The target is a bacterial ANR family transcriptional regulator.

Target sequence: MNGFRNSSRNGQVWRYQSAGSRAVILEVSGRWMEAAEAWRRAAGVAPRTDWQQFARKRAEHCHRRCRGRV

Starting antibody Fv, with heavy (HC) and light (LC) chains each numbered sequentially: VH: EVQLVESGGGLVQPGGSLRLSCAASGYTIDFSIIHWVRQAPGKGLEWIGGILADPDIAIFSPKFKGRFTISADTSKNTAYLQMNSLRAEDTAVYYCARRNDGTSLDYWGQGTLVTVSS VL: DIQMTQSPSSLSASVGDRVTITCRASSSDLSIIVHWYQQKPGKAPKLLIYSNSNLQSGVPSRFSGSRSGTDFTLTISSLQPEDFATYYCQQQYDSATFGQGTKVEIK

Here is the predicted structure of the unmutated complex.
Amino acid sequence: MNGFRNSSRNGQVWRYQSAGSRAVILEVSGRWMEAAEAWRRAAGVAPRTDWQQFARKRAEHCHRRCRGRV
Amino acid sequence: EVQLVESGGGLVQPGGSLRLSCAASGYTIDFSIIHWVRQAPGKGLEWIGGILADPDIAIFSPKFKGRFTISADTSKNTAYLQMNSLRAEDTAVYYCARRNDGTSLDYWGQGTLVTVSS
Amino acid sequence: DIQMTQSPSSLSASVGDRVTITCRASSSDLSIIVHWYQQKPGKAPKLLIYSNSNLQSGVPSRFSGSRSGTDFTLTISSLQPEDFATYYCQQQYDSATFGQGTKVEIK
């Protein structure tokens, strides 16, 4: 599956927004651990430092909200 | 005190377009999630989607994907619902609501009525 | 997707009655959490109960919520005149899904 990497044709903004949309869906659904992982993936493709740090902080928030850890 | 105020509703013909606004006050919408929920006359609540205002990430119920878009302008502390190709069944009161730190919707606007009729 | 079936769709009751409203989930997943909202005519919904059983600030203690298996229940122990309204459950699964609503009317 990993034969295709992030490329300039796909644009880092589109990759970040796609990963972030998945993360937001999981978050509003209360699937906290899955949301945390999705936010970490979004951080990995972030085109800007502030978006990367936002995604990492959001992942930490979701991790703290994991069932039994709140 | 947190308030949300919807505006932009009105009468529109089938096939038309309309943009609704959700103006927030008492907090900044940056990094928060605002949801859009509608209610047809005499019917129940229906979730449309939501937006994380910065970095501007929108999500949708599968039913509405493609015809509706959600955006935000953090400089105006406002979220938007753009509705295209409107149909009679889109007639409803449209609410925006803020998601709290969990998953519940703790603050709601008063709603704005959209009527799709020839 | 998890379906939430809310019942009854309407009920008639008198002041002082005990009222019970149920949302049934199509899955027994223990991670399912339900929120309850009250809506009066011409007004926006108001959060009553979050995470199955926690009262939102300012909500009277006659309101309570519970879960048993796939059934999530809102109970009003002694109905008051201001409680005549429509009640909605909301579950958190891939989206914010609402039940169909229960209208509580004066008998």
């Amino acid at each position: 599956m990993n034969g295709f990497r992030n490329s300039s044709r796909n644009g880092q903004v589109w990759r970040y927004q796609s990963a972030g949309s998945r993360a937001v869906i999981l978050e509003v659904s209360g699937r906290w651990m899955e949301a945390a992982e999705a936010w970490r993936r979004a951080a990995g493709v972030a085109p800007r430092t502030d978006w990367q740090q936002f995604a990492r902080k959001r992942a930490e928030h979701c991790h703290r909200r994991c069932r039994g850890r709140v | 005190e947190v308030q949300l105020v919807e505006s932009g509703g009105g009468l529109v013909q089938p096939g038309g377009s309309l943009r609704l606004s959700c103006a927030a006050s008492g907090y900044t919408i940056d990094f928060s999630i605002i949801h859009w929920v509608r209610q047809a006359p005499g019917k129940g609540l229906e979730w449309i989607g939501g937006i994380l205002a910065d970095p501007d990430i929108a999500i949708f119920s599968p039913k509405f994907k493609g015809r509706f878009t959600i955006s935000a302008d953090t400089s105006k502390n406002t979220a938007y619902l753009q509705m295209n190709s409107l149909r009679a069944e889109d007639t409803a009161v449209y609410y925006c609501a803020r998601r709290n730190d969990g998953t519940s919707l703790d603050y709601w606007g008063q709603g704005t009525l959209v009527t799709v009729s020839s | 997707d998890i379906q939430m079936t809310q019942s009854p769709s309407s009920l008639s009751a008198s002041v002082g009655d005990r009222v019970t409203i149920t949302c049934r989930a199509s899955s027994s997943d223990l991670s399912i959490i339900v929120h309850w909202y009250q809506q009066k005519p011409g007004k926006a919904p108001k959060l009553l109960i979050y995470s199955n059983s926690n009262l939102q600030s300012g909500v009277p203690s006659r309101f309570s919520g519970s879960r048993s298996g796939t059934d999530f229940t809102l109970t009003i122990s002694s109905l008051q005149p201001e409680d005549f309204a429509t009640y909605y459950c909301q579950q958190q699964y891939d989206s914010a899904t609402f039940g169909q609503g229960t209208k509580v009317e004066i008998k």

All structures and effects described here are computed predictions, not measurements.

## Trial 1

HC L52 packs against target V24, W39 and F54, HC I57 against G20, S21, V24 and W39, and HC T103 against V28 and W32. How would HC L52V/I57V/T103D change the predicted interaction?

Result: It would weaken it greatly, leaving no reliable pose. Shorter side chains and a new charge probably suit these hydrophobic contacts poorly.

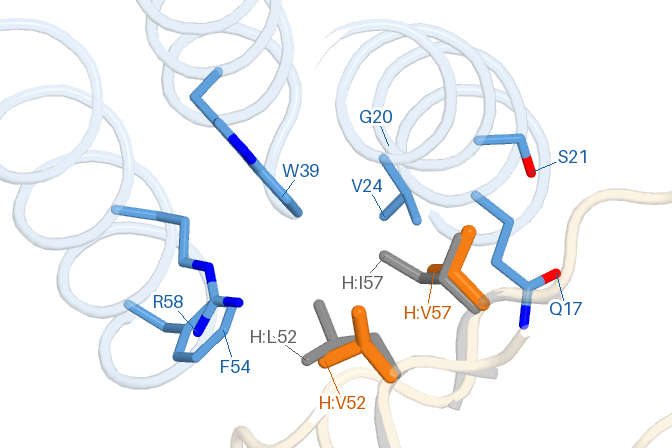
HC L52V/I57V overlaid on the baseline pose near target V24, W39 and F54, with old side chains gray, new ones orange and target residues blue. Dashes in these pictures mark polar contacts in a single prediction; only those that persist from model to model count as bonds in the text.

## Trial 2

HC I59 rests on target S21, V24, I25 and V28, while LC L30 has no steady contact. If HC I59H and LC L30E were the only differences from the baseline, would predicted binding remain the same?

Result: No, it would fall sharply, with no dependable pose. Polar histidine may fit this aliphatic patch badly, though the LC substitution could also contribute.

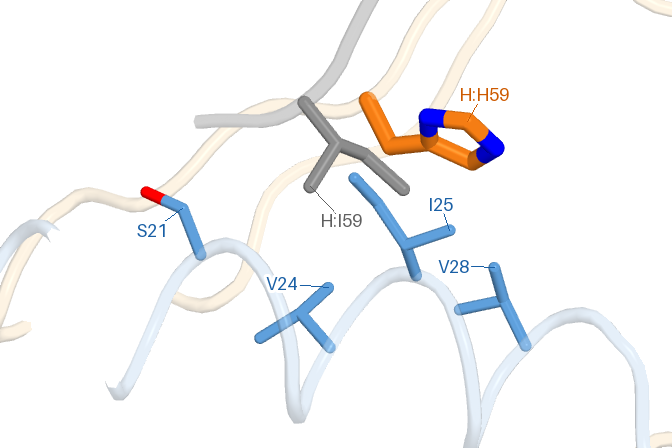
HC I59H beside target S21, V24, I25 and V28.

## Trial 3

HC F31 packs on target F54 and makes a backbone hydrogen bond to R58. HC D54 grazes target F54, and HC I57 covers G20, S21, V24 and W39. How does HC F31Y/D54N/I57E stack up against the baseline on predicted binding?

Result: Behind it, and its placement is uncertain. Burying glutamate against target V24 and W39 is a plausible cost.

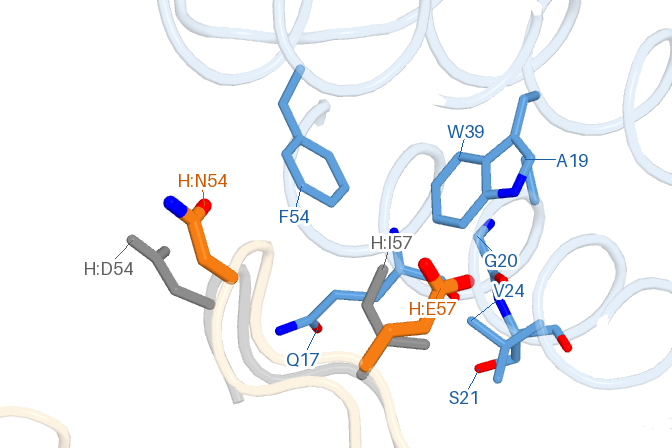
HC D54N/I57E overlaid on the baseline pose near target V24, W39 and F54.

## Trial 4

HC L52 meets target V24, W39 and F54. HC D101 makes a backbone hydrogen bond to R65, and HC G102 skims W32 and R65. Is HC L52T/D101L/G102M predicted to bind more strongly or weakly than the baseline?

Result: Much more weakly, with no settled pose. Threonine may underfill the hydrophobic site, or losing glycine may strain CDR-H3.

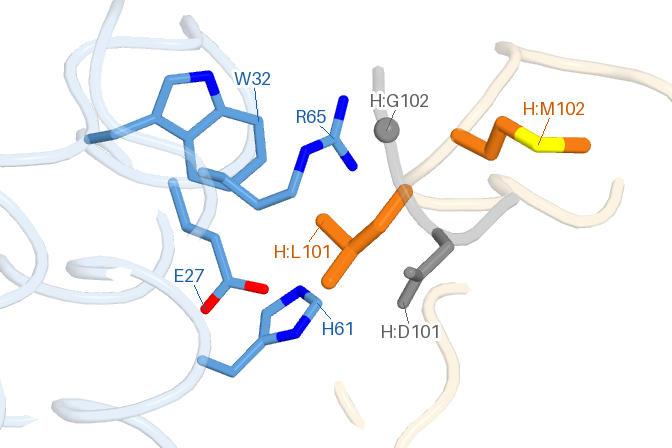
HC D101L/G102M overlaid on the baseline pose near target W32 and R65.

## Trial 5

HC F31 contacts target F54 and R58, and HC D54 brushes target F54. HC R99 packs on E27 and V28, forming a salt bridge with E27 while lying near the like-charged R58. Is HC F31P/D54I/R99G predicted to enhance affinity, reduce it or be neutral?

Result: Strongly affinity-reducing in the model, with no reliable pose. Proline removes an aromatic ring and restricts the backbone, which may matter, but no substitution is isolated.

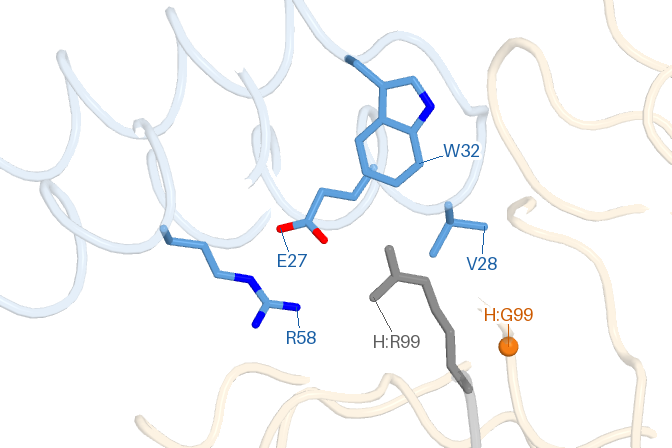
HC R99G beside target E27, V28 and R58.

## Trial 6

HC D54 only grazes target F54, and HC T103 lies against V28 and W32. What would HC D54F/T103V do to the predicted interaction?

Result: It would strengthen it, and both substitutions enter the baseline. HC F54 packs against target W51 and F54, HC V103 keeps the W32 contact, and LC Q92 gains a hydrogen bond to the V28 backbone. Nonpolar side chains probably suit these aromatic neighbours better.

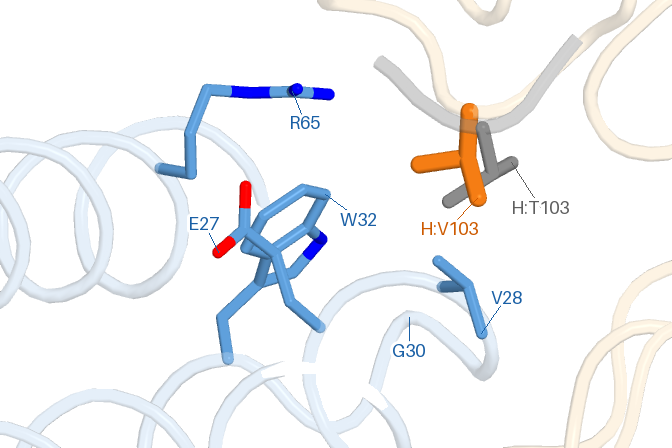
HC T103V beside target V28 and W32.

## Trial 7

HC I33 packs on target V28, and LC S95 makes a backbone hydrogen bond to S29. With HC I33F and LC S95D, would predicted binding remain the same?

Result: No, it would drop steeply, and the pose becomes uncertain. The ring may crowd target V28, or aspartate may disturb CDR-L3.

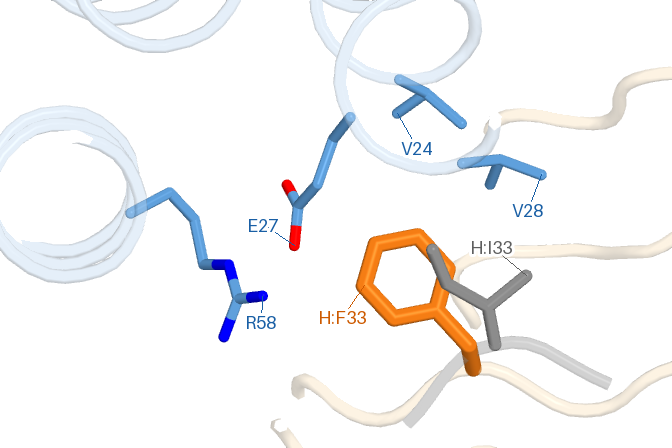
HC I33F beside target V24, E27 and V28.

## Trial 8

HC P55 nestles against target Y16, W51 and F54, while LC S95 bonds through backbone to S29. Where does HC P55Y with LC S95G stand against the baseline on predicted binding?

Result: Far behind, without a dependable pose. Compact, rigid proline may fit this aromatic cluster better than tyrosine, and glycine could loosen CDR-L3.

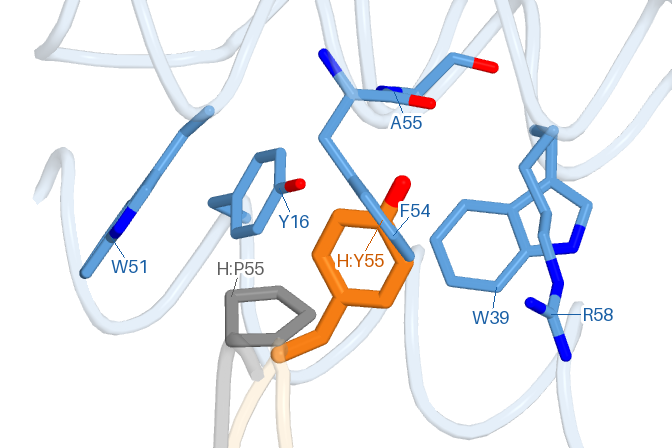
HC P55Y overlaid on the baseline pose near target Y16, W51 and F54.

## Trial 9

HC A53 has no steady contact, while HC F54 packs on target W51 and F54. Is HC A53S/F54D a stronger or weaker predicted binder than the baseline?

Result: Weaker. HC S53 still makes no steady contact, and HC D54 only brushes target F54. Lost aromatic packing likely outweighs a new contact between HC L52 and target R58.

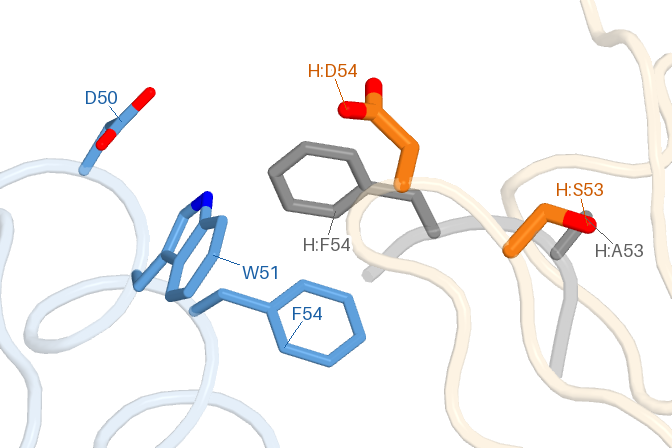
HC A53S/F54D beside target D50, W51 and F54.

## Trial 10

HC I33 touches target V28, HC D56 skims Q17, and HC R99 contacts V28 and forms a salt bridge with E27. How would you categorise the predicted affinity effect of HC I33V/D56G/R99T?

Result: Affinity-enhancing in the model, so all three join the baseline. HC V33 and G56 keep their predecessors' contacts, while HC T99 has no steady partner. LC D94 gains salt bridges to target R22 and R31. The E27 bridge appears dispensable, though the gain cannot be assigned to one substitution.

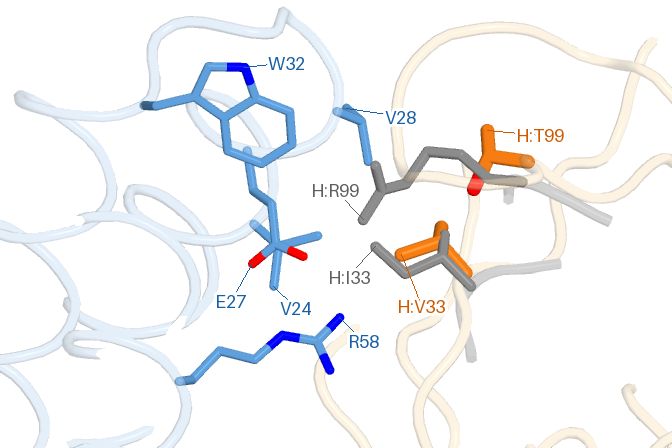
HC I33V/R99T beside target E27, V28 and R58.

## Trial 11

In this baseline, HC F54 packs against target F54. How would HC F54D alone change the predicted interaction?

Result: It would weaken it greatly, leaving no reliable pose. This isolates the position and suggests that its ring supplies packing that a small, charged side chain cannot.

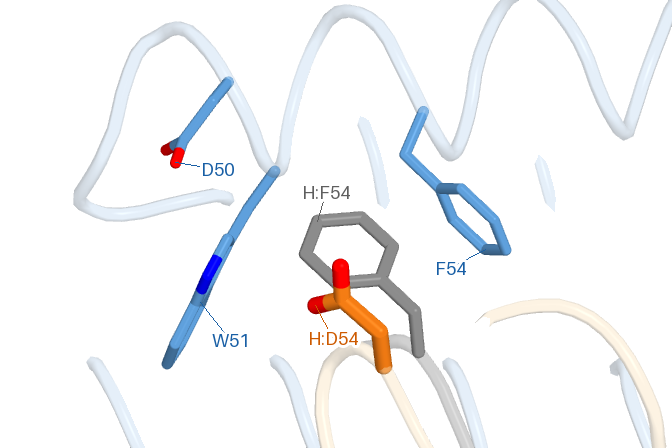
HC F54D beside target D50, W51 and F54.

## Trial 12

HC V103 now just grazes target V28. LC Y93 packs on R31 and makes backbone hydrogen bonds to S29 and R31. Would HC V103T with LC Y93D leave predicted binding unchanged?

Result: No, it would decrease sharply, with no settled pose. Aspartate complements arginine's charge but may not replace tyrosine's broad packing surface. The HC reversion could contribute too.

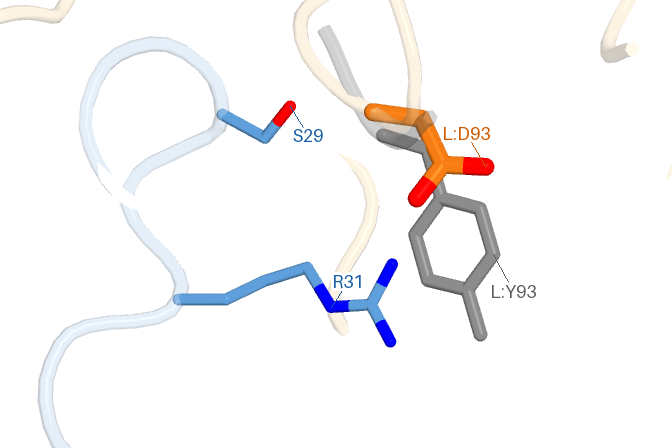
LC Y93D beside target S29 and R31.

## Trial 13

LC Q92 packs on target V28 and S29 and hydrogen bonds to the V28 backbone. How does LC Q92F compare with the baseline on predicted binding?

Result: Far ahead, and it becomes the baseline. LC F92 keeps both packing partners and reaches target I25, while LC S31 gains contact with R31. Wider hydrophobic coverage apparently outweighs losing glutamine's hydrogen bond and the one from LC Y93 to target S29.

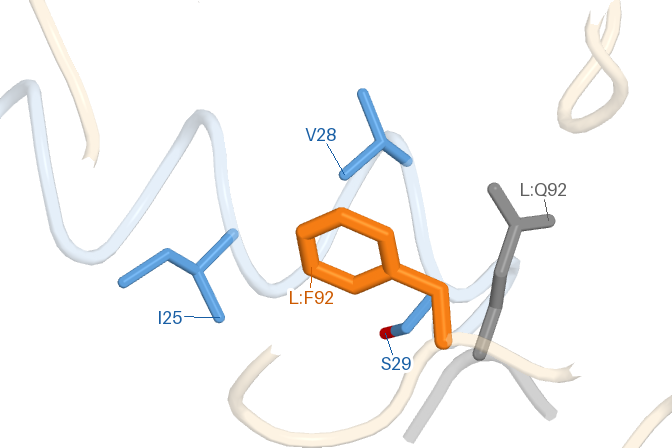
LC Q92F beside target I25, V28 and S29.

## Trial 14

HC I57 spans target G20, S21, V24 and W39, and HC D101 makes a backbone hydrogen bond to R65. Is HC I57V/D101L predicted to bind more strongly or weakly than the baseline?

Result: Much more weakly. HC L101 retains the backbone bond, but HC V57 no longer reaches target W39. LC Y93 regains its S29 bond, while LC F92 loses I25 and LC S31 loses R31. Reduced packing is a likely cause, though removing a negative charge near target R65 may also matter.

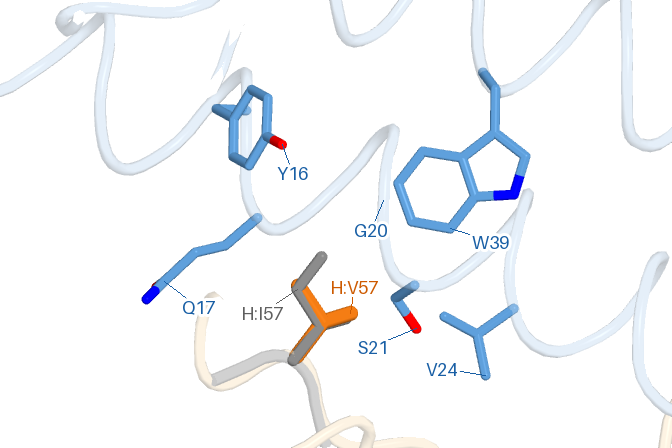
HC I57V beside target G20, S21, V24 and W39.

## Trial 15

HC F54 lies against target W51 and F54, and LC Y93 packs on R31 and bonds to it through backbone. Is HC F54L with LC Y93L predicted to enhance affinity, reduce it or be neutral?

Result: Strongly affinity-reducing in the model. HC L54 merely brushes target F54, while LC L93 still packs on R31 but shifts its backbone bond to S29. Despite new contacts with target S21, V28 and H61, HC P55 loses W51, HC V103 loses W32 and LC D94 loses its R31 salt bridge. Leucine seems a poor stand-in for at least one ring.

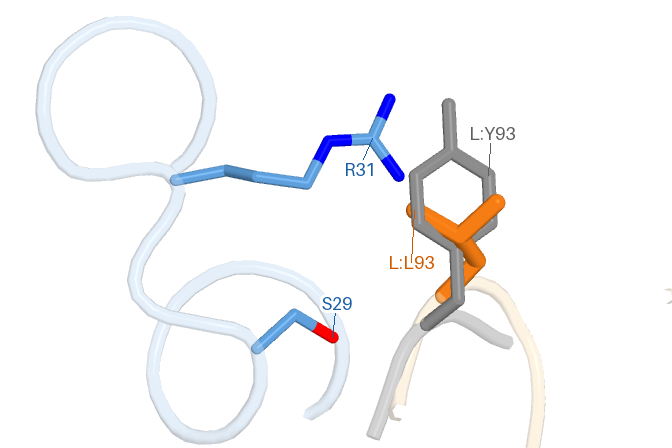
LC Y93L beside target S29 and R31.

## Trial 16

HC D30, in CDR-H1, has no steady target contact. What would HC D30G do to the predicted interaction?

Result: It would weaken it greatly. HC G30 also has no steady contact, and LC F92 and Y93 gain backbone hydrogen bonds to target S29. The contacts do not explain the loss, though greater loop flexibility might.

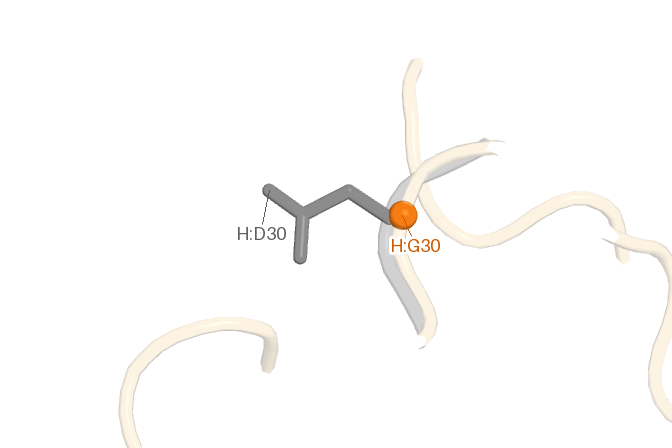
HC D30G, with no target residue close enough to draw.

## Trial 17

HC A58, in CDR-H2, lightly touches target S21. If HC A58T were the only difference, would predicted binding remain the same?

Result: Yes, roughly, and the baseline keeps alanine. HC T58 makes a backbone hydrogen bond to target S21, which apparently adds little.

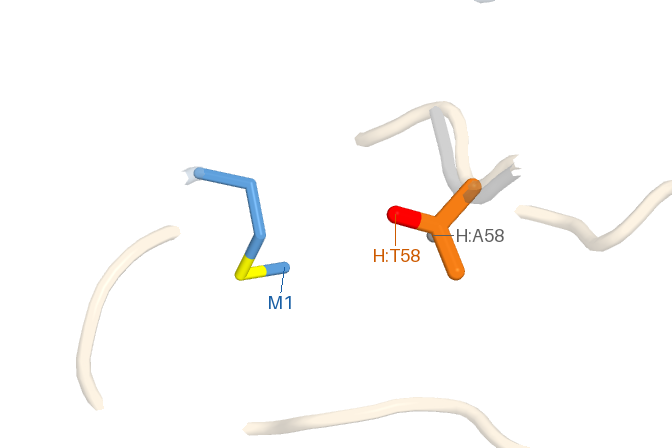
HC A58T with target M1.

## The final design

The best design, from trial 13, carries HC I33V/D54F/D56G/R99T/T103V and LC Q92F. It has a confidently modelled interface and is predicted to bind far better than the start.

Final sequence: VH: EVQLVESGGGLVQPGGSLRLSCAASGYTIDFSVIHWVRQAPGKGLEWIGGILAFPGIAIFSPKFKGRFTISADTSKNTAYLQMNSLRAEDTAVYYCARTNDGVSLDYWGQGTLVTVSS VL: DIQMTQSPSSLSASVGDRVTITCRASSSDLSIIVHWYQQKPGKAPKLLIYSNSNLQSGVPSRFSGSRSGTDFTLTISSLQPEDFATYYCQQFYDSATFGQGTKVEIK

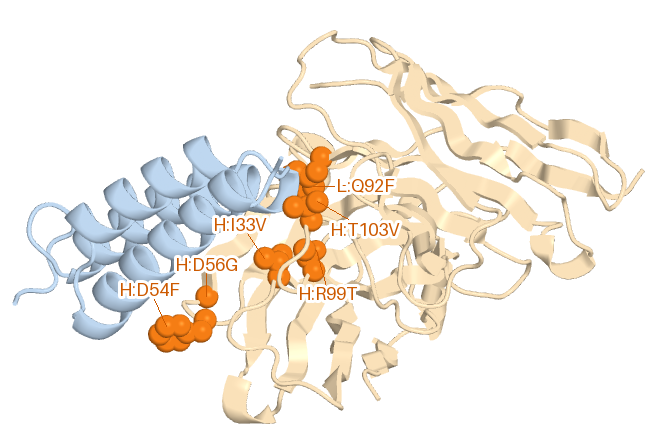
The final complex, with the target pale blue, the binder pale orange and side chains that differ from the start as orange spheres.

## What this target wants

The predictions favor broad hydrophobic coverage of the target's helices. Single substitutions give the clearest support for phenylalanine at HC 54, against target W51 and F54, and at LC 92, against I25, V28 and S29.

Evidence for the other contacts comes from combined substitutions. It favors HC F31 and compact P55 at the aromatic cluster, full-length aliphatic HC L52, I57 and I59 around target V24, and small nonpolar HC V33 and V103 around V28. At the polar edge, the modelled interface uses LC Y93 against target R31, acidic LC D94 with R22 and R31, and a backbone bond from HC D101 to R65.

The predictions argue against shortening the hydrophobic CDR-H2 contacts, putting polar or charged groups in their place, or replacing HC D30 with glycine. Extra hydrogen bonds alone do not ensure a predicted gain.